Scientist: What are we starting from, and how does it sit?

The target, a Plasmodium RESA N-terminal domain-containing protein: MSENKSTGKLLVSESIVCIKRYFDLHDATVVSINELIRIILHRSANPGAGFDEAGELEDLLKNELSYAFIKEYEAVKLALKDLKVCLDDMKRLKGSIQQIEDWAHAAGGAHSVIHSLRTFFKSALIHFRRDYRLKKKLHEALIHVDGACENEINRLQLMWKESPFLFTILHKYQVNKIIIEGKQFLQRAQRR

The starting design, a 64-residue minibinder: MKIKEIDLKKFVELILMARQFFPDDDDDDLDAFDKIAISILKENGNEKLIEEYLKNKNKISKKK

The predicted pose of the binder on its target:
């Protein structure tokens, strides 16, 4: 009894933390993406005279914004690694939750929040994975985007900021409801 | 859950753009994009945006 209750409490806690961490990382990447876009647009408005002659990387490193660009680009790269860790954790948690729910059916009791988390991960994990894949492709595209094409740059920024697969998780799979249910479960378990 | 029409229009535009980044995972991922877009639009009662989504999806396919 205490082992299954303690394992269930741990799985709910880890799941809520992991889900929230993904969204927190997303929000942080939006800040860095906004700064990258600003640098790209400013760089295109003030091109260096020798850019054609000196090569793209050397000119980027030589102008006063090249350090700022590299700093923000690397920050997004690190955040993408952290998003991948969140995905790997969600996959592990999905499996662990499935095992616990299978065992709980024999005991004649289903934990409502464990079932909700199983259903959530079954439905939403693919969309988290698609969001991550999209962000990786957008991050790579920022190196090659033509700074003079302001419409293309704004489109990339909007797609990152709004993140259509996160929109789907938020509005179709009711992630906020799952977080609230998980917190309420943990509060009740804490009284003991 | 009520989603404003302007947010639904933005969602349609964004999912159509996102489809263009997934050419390697052909029919399965593309079908999933379509199913999710249509499902959200149906849940919000916006058949006009479903028609716009399908029309613009076909335009993108013909360009390839």
């Amino acid at each position: 009894m205490s082992e299954n209750k303690s394992t269930g409490k741990l799985l709910v806690s880890e799941s809520i933390v992991c889900i929230k961490r993904y969204f927190d990382l997303h929000d942080a990447t939006v800040v860095s993406i906004n700064e990258l876009i600003r640098i790209i647009l400013h760089r295109s408005a003030n091109p260096g005279a020798g850019f054609d002659e000196a090569g793209e990387l050397e000119d980027l490193l030589k102008n006063e914004l090249s350090y700022a660009f590299i700093k923000e680009y690397e920050a997004v790269k690190l955040a993408l690694k952290d998003l991948k860790v969140c995905l790997d954790d969600m996959k592990r948690l999905k499996g662990s939750i499935q095992q616990i729910e299978d065992w709980a059916h024999a005991a004649g009791g289903a934990h409502s929040v464990i079932h909700s988390l199983r259903t959530f991960f079954k439905s939403a994990l693919i969309h988290f994975r698609r969001d991550y894949r999209l962000k990786k492709k957008l991050h790579e595209a920022l190196i090659h985007v033509d700074g003079a094409c302001e419409n293309e740059i704004n489109r990339l920024q909007l797609m990152w900021k709004e993140s259509p697969f996160l929109f789907t998780i938020l509005h179709k799979y009711q992630v906020n409801k799952i977080i609230i249910e998980g917190k309420q479960f943990l509060q009740r378990a804490q009284r003991r | 859950m009520k989603i404003k029409e302007i947010d639904l229009k933005k969602f349609v535009e964004l999912i159509l753009m996102a489809r263009q980044f997934f050419p390697d995972d052909d029919d399965d991922d593309l079908d999933a994009f379509d199913k999710i877009a249509i499902s959200i639009l149906k849940e919000n009662g916006n058949e006009k945006l479903i028609e716009e989504y399908l029309k613009n999806k076909n335009k993108i396919s013909k360009k390839k």

Colleague: The binder lays two helices against a largely helical site. From its first helix, L14 and F21 rest on target residues that include L138, L156, M159 and P164, while F11 meets F167. From its second, F33, I36 and I40 cover the target's F165 and T168, and D29 and E43 form salt bridges. All structures and binding outcomes here are computational predictions, not measured in any assay.

Scientist: What happens with I3N/L14D/F22W?

Colleague: That candidate is far less likely to bind, by the model, and has no reliable placement. Originally the binder's I3 touches target F167 and H171, L14 sits among L158, M159, E162 and P164, and F22 meets R133 and L134. Putting aspartate near E162 could be costly, but the three mutations can't be separated.

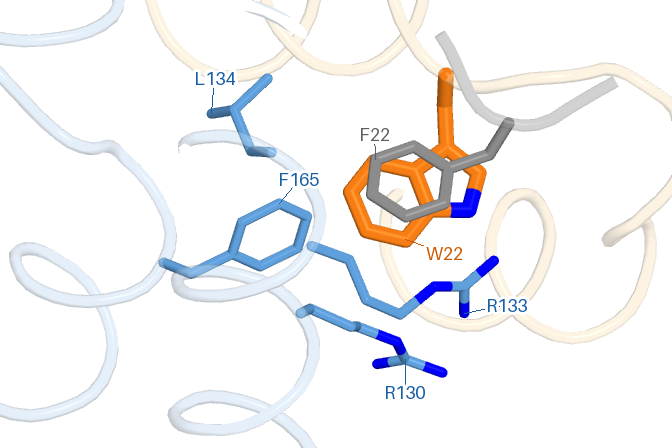
F22W is shown with target R130, R133, L134 and F165, with the old side chain gray, the new one orange and target residues blue. The close-ups each come from a single predicted structure, whose polar contacts are dashed; the text follows the consensus of the predictions, so the two can differ.

Scientist: And E43P, in the second helix?

Colleague: It is predicted to be tolerated, with no real change. The salt bridge to target K172 disappears and proline makes no lasting contact, so that bridge seems dispensable. The starting design remains the running best.

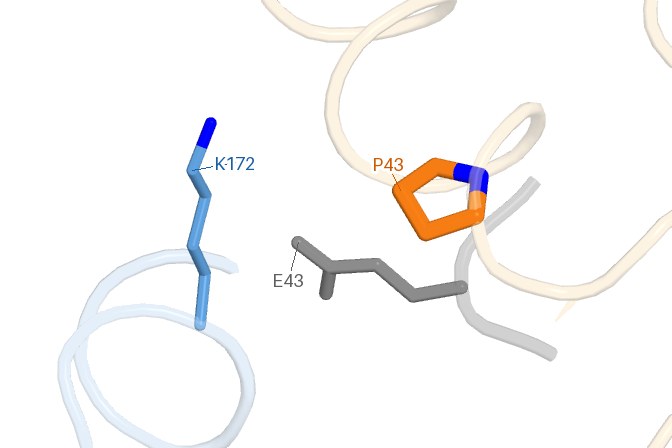
E43P is shown with target K172.

Scientist: How about F11D/F21W/S39T?

Colleague: The calculation strongly disfavors it, and no dependable pose emerges. A charge replaces the ring that rests on target F167, a larger ring must fit beside L138 and L156, and the serine that hydrogen-bonds to K172 gains a methyl group. Any of these could contribute.

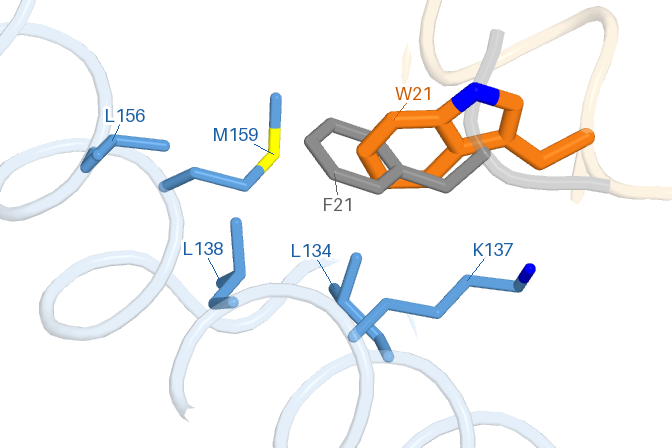
F21W is shown with target L134, K137, L138, L156 and M159.

Scientist: What does I36M do?

Colleague: Predicted binding stays about level. Methionine keeps isoleucine's contacts with target H127 and T168 and also reaches F165. Either hydrophobic side chain seems to serve, and isoleucine stays.

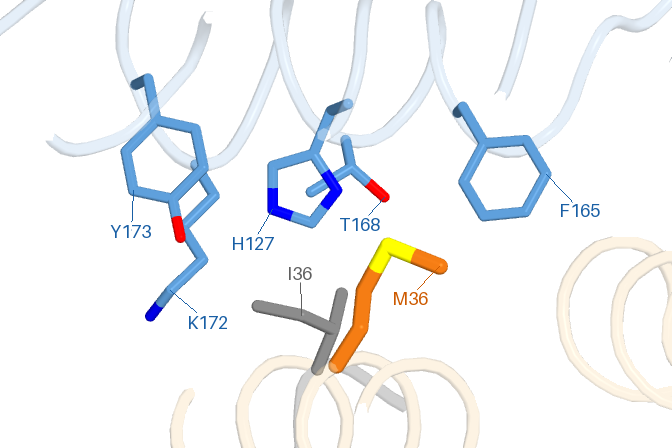
I36M is shown with target H127, F165, T168, K172 and Y173.

Scientist: And I40Q, a turn further along?

Colleague: This one is expected to be a weaker binder, and its pose becomes uncertain. Isoleucine lies against target T168 and K172, and a polar amide is probably a poor substitute for that compact nonpolar surface.

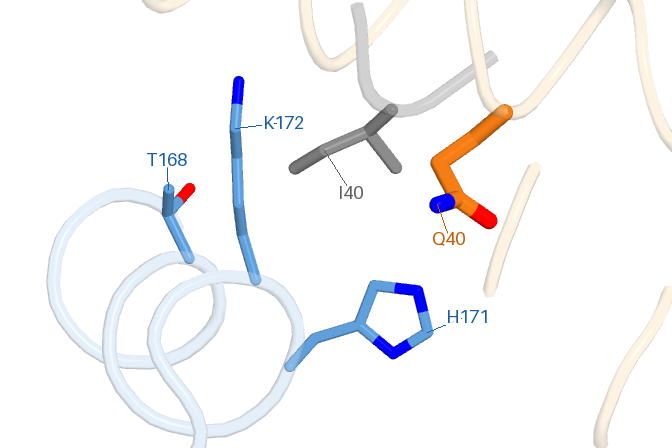
I40Q is shown with target T168, H171 and K172.

Scientist: What about I15K/F22L/F33L?

Colleague: It is predicted to be very damaging, leaving no trustworthy arrangement. The binder's I15 only grazes target P164 and F165, but lysine would bring a charge near them. Meanwhile the rings resting on L134 and F165 both go, so the cause is unresolved.

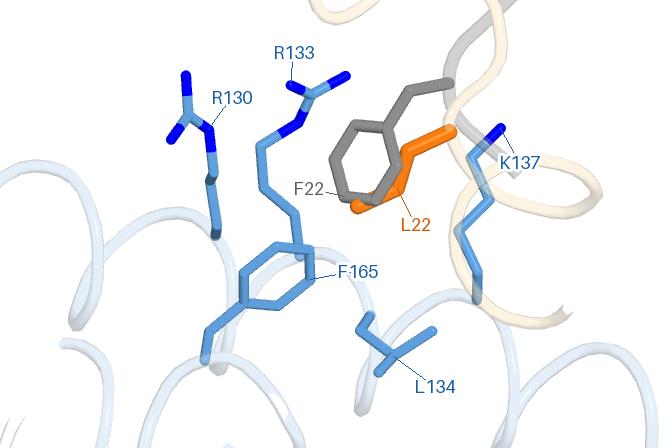
F22L is shown with target R130, R133, L134, K137 and F165.

Scientist: And I3L/F22L/F33M?

Colleague: That is predicted to diminish binding, though a pose survives. The binder's L3 still meets target F167 and H171, M33 still meets F165, and L22 keeps L134 while trading R133 for F165. Perhaps the aromatic rings fit better, but such similar contacts explain little.

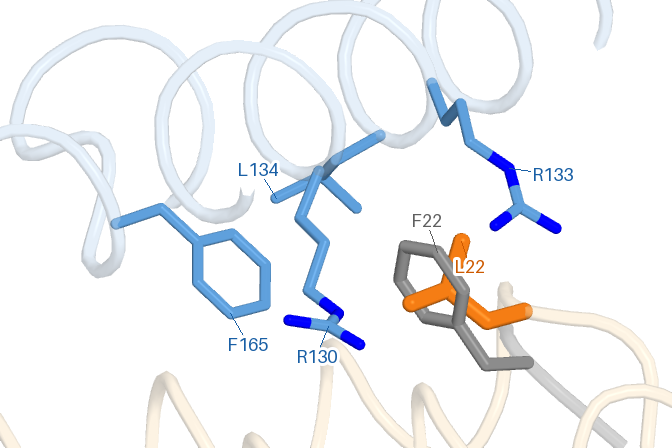
F22L is shown with target R130, R133, L134 and F165.

Scientist: What comes of D29L, in the second helix?

Colleague: It is expected to be a much stronger binder, and becomes the running best. Aspartate's salt bridges to target R130 and R133 give way to leucine lying against K137 and F165. The pose adjusts too: the binder's A18 moves from L134 to M159, M17 from M159 to L158, and F21 from K137 toward E152. Covering an aromatic ring and lysine's hydrocarbon stem is plausibly worth more than exposed charge pairs, although the shift may contribute.

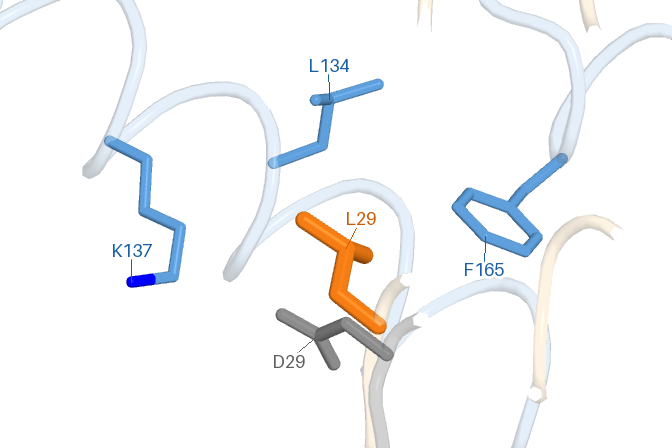
D29L is shown with target L134, K137 and F165, with the old binder laid onto the new pose.

Scientist: With that in place, what about L14T?

Colleague: The calculation favors it, so it carries forward as well. Threonine keeps target L158, E162 and P164 but lets go of M159. Nearby, the binder's K10 gains a salt bridge to E162, and Q20 a hydrogen bond to R155. The smaller side chain may let the helix settle where those interactions can form.

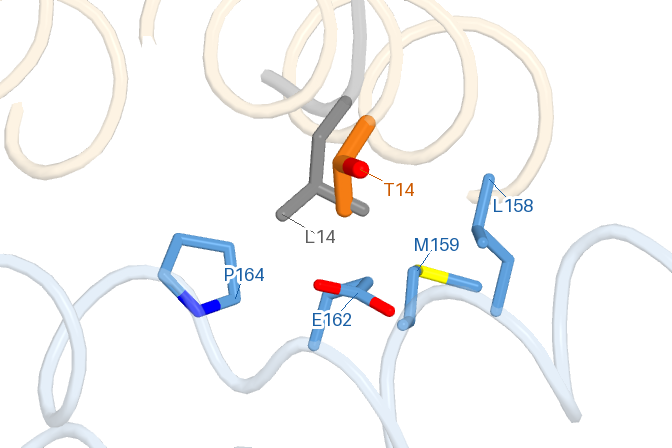
L14T is shown with target L158, M159, E162 and P164.

Scientist: How does M1T/F21R/A32Q fare?

Colleague: By the model, it is less likely to bind than the running best. Position 1 has no stable contact either way. The binder's R21 pairs with target E152 and keeps M159, but gives up L138, A141 and L156. Its Q32 adds a hydrogen bond to R130, while Q20 loses R155. Lost hydrophobic packing is a plausible cause, though it isn't isolated.

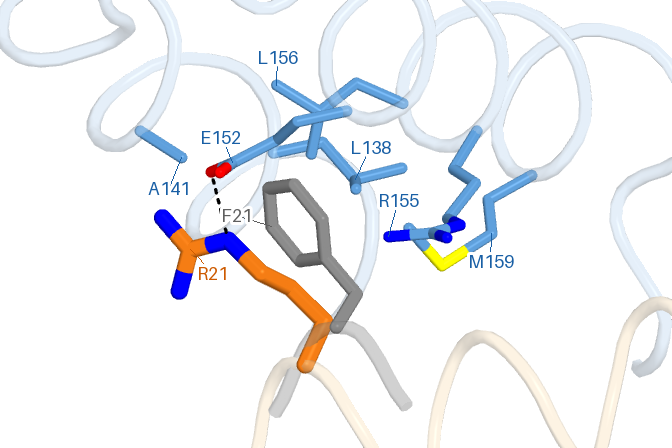
F21R is shown with target L138, A141, E152, R155, L156 and M159.

Scientist: And F11V alone?

Colleague: Predicted binding falls sharply, and the model can't place the binder with confidence. Phenylalanine spans target P164 and F167. Valine is also hydrophobic but much shorter, which suggests that the ring's reach and broad face matter.

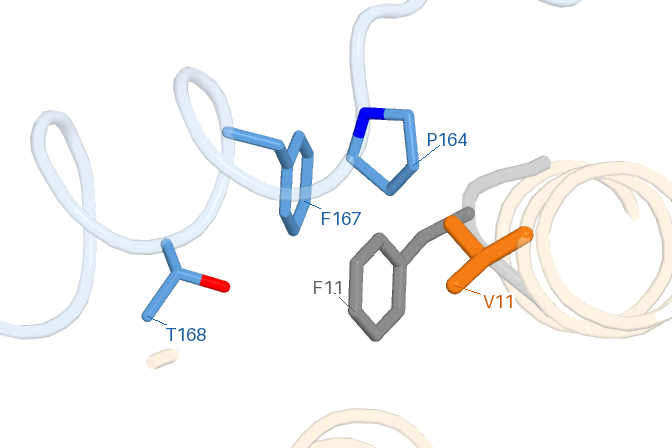
F11V is shown with target P164, F167 and T168.

Scientist: What about K10R/F21Y/D28Q?

Colleague: It is predicted to be roughly neutral and isn't kept. The binder's R10 touches target E162 without the salt bridge, and Q28 loses aspartate's bridge to R130. Its Y21 retains phenylalanine's contacts except L138. Tyrosine appears acceptable and those bridges optional, unless opposing effects cancel.

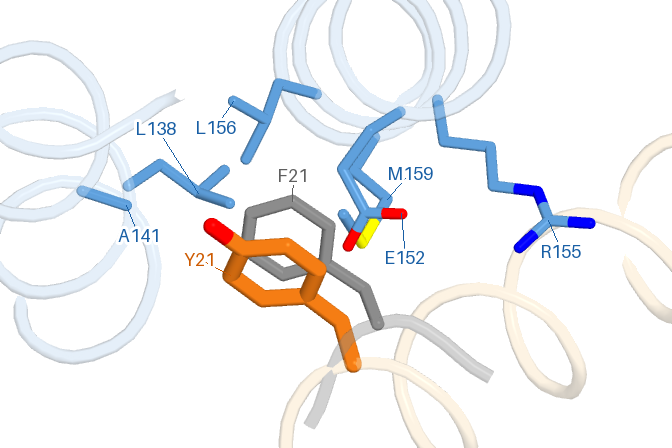
F21Y is shown with target L138, A141, E152, R155, L156 and M159.

Scientist: And M17A/E43Q/L54K?

Colleague: This combination is predicted to boost binding, and all three mutations enter the running best. The binder's A17 keeps target R155 but releases L158, which E13 now touches, and T14 picks up M159. Its Q43 still lies against K172, exchanging the salt bridge for a hydrogen bond to the backbone of H171, and K10 loses its bridge to E162. Position 54, in the third helix, stays off the target. A snugger first helix or the new hydrogen bond might explain it, but no single mutation can be credited.

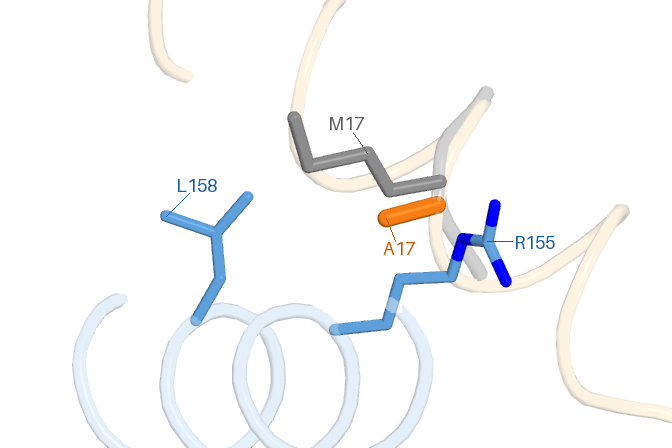
M17A is shown with target R155 and L158.

Scientist: What does A32T do?

Colleague: The calculation disfavors it. Threonine meets target R130 and F165 just as alanine does, but the binder's D26 loses its salt bridge to R133, and I36 loses T168. The branched side chain may nudge the second helix out of place.

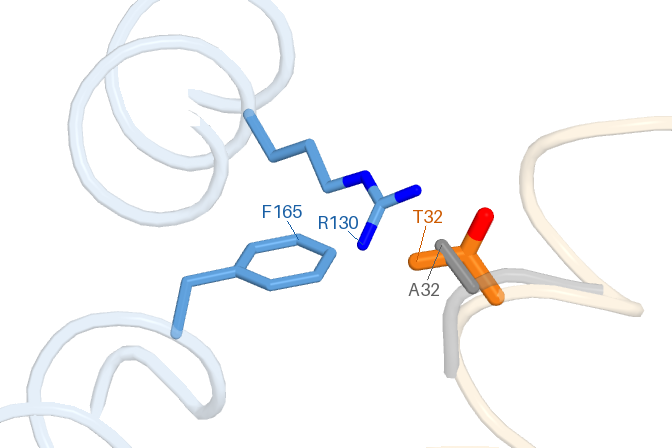
A32T is shown with target R130 and F165.

Scientist: How about I40F?

Colleague: Binding is expected to weaken. Isoleucine now touches only target T168, whereas phenylalanine also reaches F167, H171 and K172. However, the binder's I36 again loses T168. The ring may be too bulky, gaining contacts at the expense of its neighbor's fit.

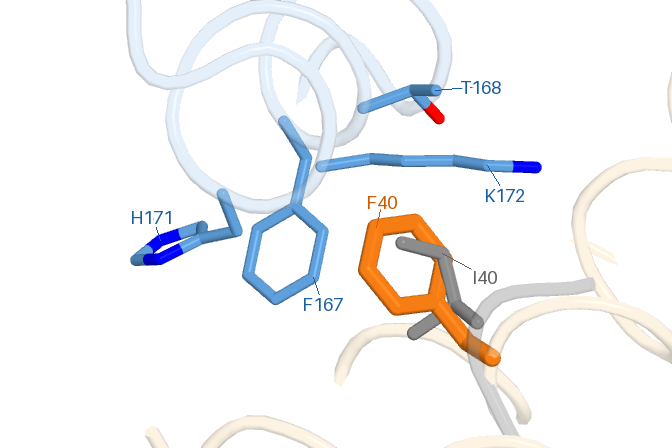
I40F is shown with target F167, T168, H171 and K172.

Scientist: And F21L?

Colleague: It is predicted to be damaging. Leucine holds target L156 and M159 and adds R155, but no longer reaches L138, A141 or E152. Contact with M159 also passes from the binder's F22 to F33. An aromatic ring seems to fill this pocket better, consistent with the tolerated tyrosine candidate.

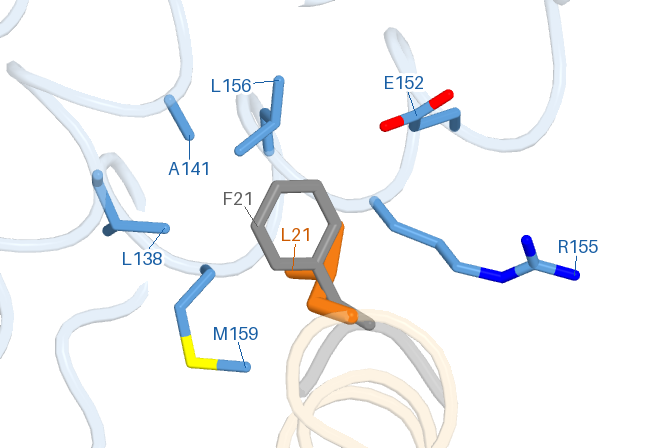
F21L is shown with target L138, A141, E152, R155, L156 and M159.

Scientist: What happens with L30S/A32T/I40F?

Colleague: The model makes it much less likely to bind and finds no convincing pose. A32T, by target R130 and F165, and I40F, by T168, are each disfavored alone, so their costs may add up. The binder's L30 has no persistent target contact, but serine there could loosen the binder's own fold.

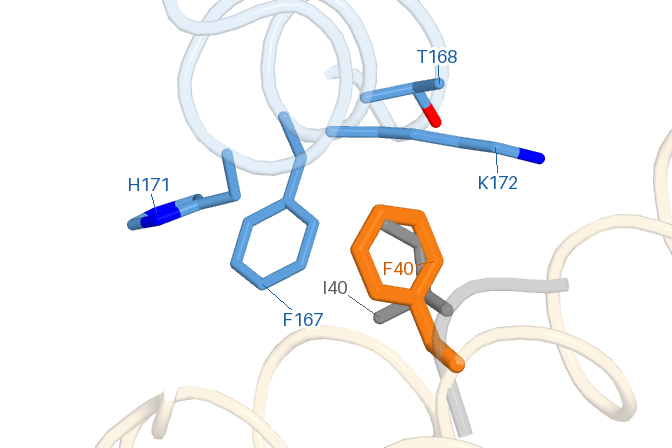
I40F is shown with target F167, T168, H171 and K172.

Scientist: And I15M/Q20E/K55R?

Colleague: That is expected to be a weaker binder. Its M15 still meets target P164, E20 turns the hydrogen bond with R155 into a salt bridge, and position 55 remains away from the interface. The binder's D7 loses contact with F167. These small differences don't clearly explain the decline.

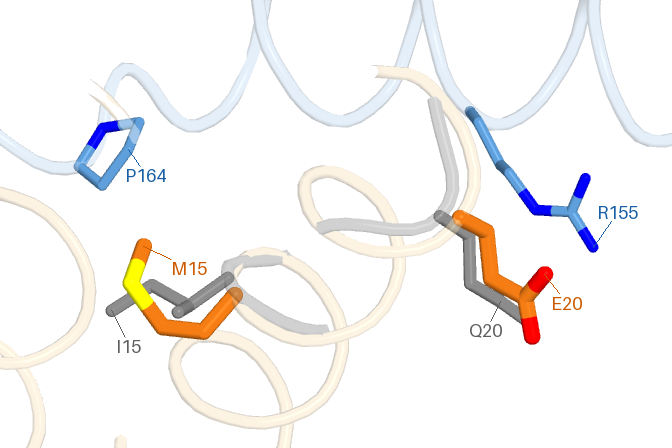
Q20E and I15M are shown with target R155 and P164.

Scientist: Which design comes out best overall?

Colleague: The one carrying L14T/M17A/D29L/E43Q/L54K. It has a confidently modelled interface and is predicted to bind far better than the start.

Its sequence: MKIKEIDLKKFVETILAARQFFPDDDDDLLDAFDKIAISILKQNGNEKLIEEYKKNKNKISKKK

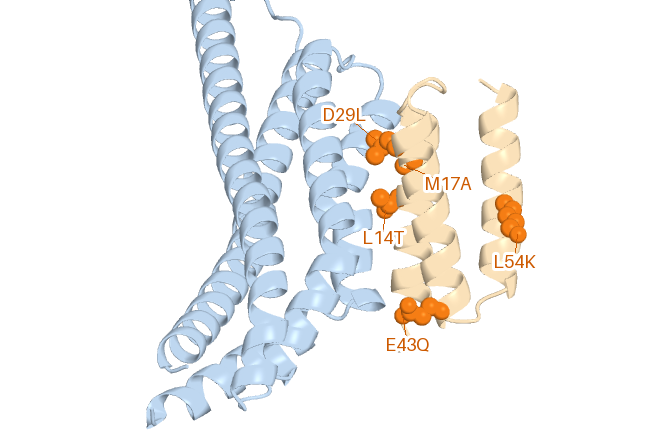
The whole final complex is shown with the target pale blue, the binder pale orange and the side chains that differ from the start as orange spheres.

Scientist: So what does this target want from a binder?

Colleague: The predictions favor well-fitted hydrophobic contacts. On the binder, that means phenylalanine at 11 against target P164 and F167, an aromatic ring at 21 in the pocket around L156 and M159, and leucine at 29 against K137 and F165. Phenylalanines at 22 and 33 look worth keeping, though they change only in combinations.

Elsewhere the calculation prefers modest size: threonine at 14, alanine at 32 and isoleucine at 40, with isoleucine or methionine at 36. Alanine at 17 and glutamine at 43 are favored as part of a group.

The predictions argue against shrinking the rings at 11 and 21, enlarging 32, or making 40 polar or bulky. They also give little reason to trade packing for salt bridges, since candidates that lose a bridge often hold level or improve.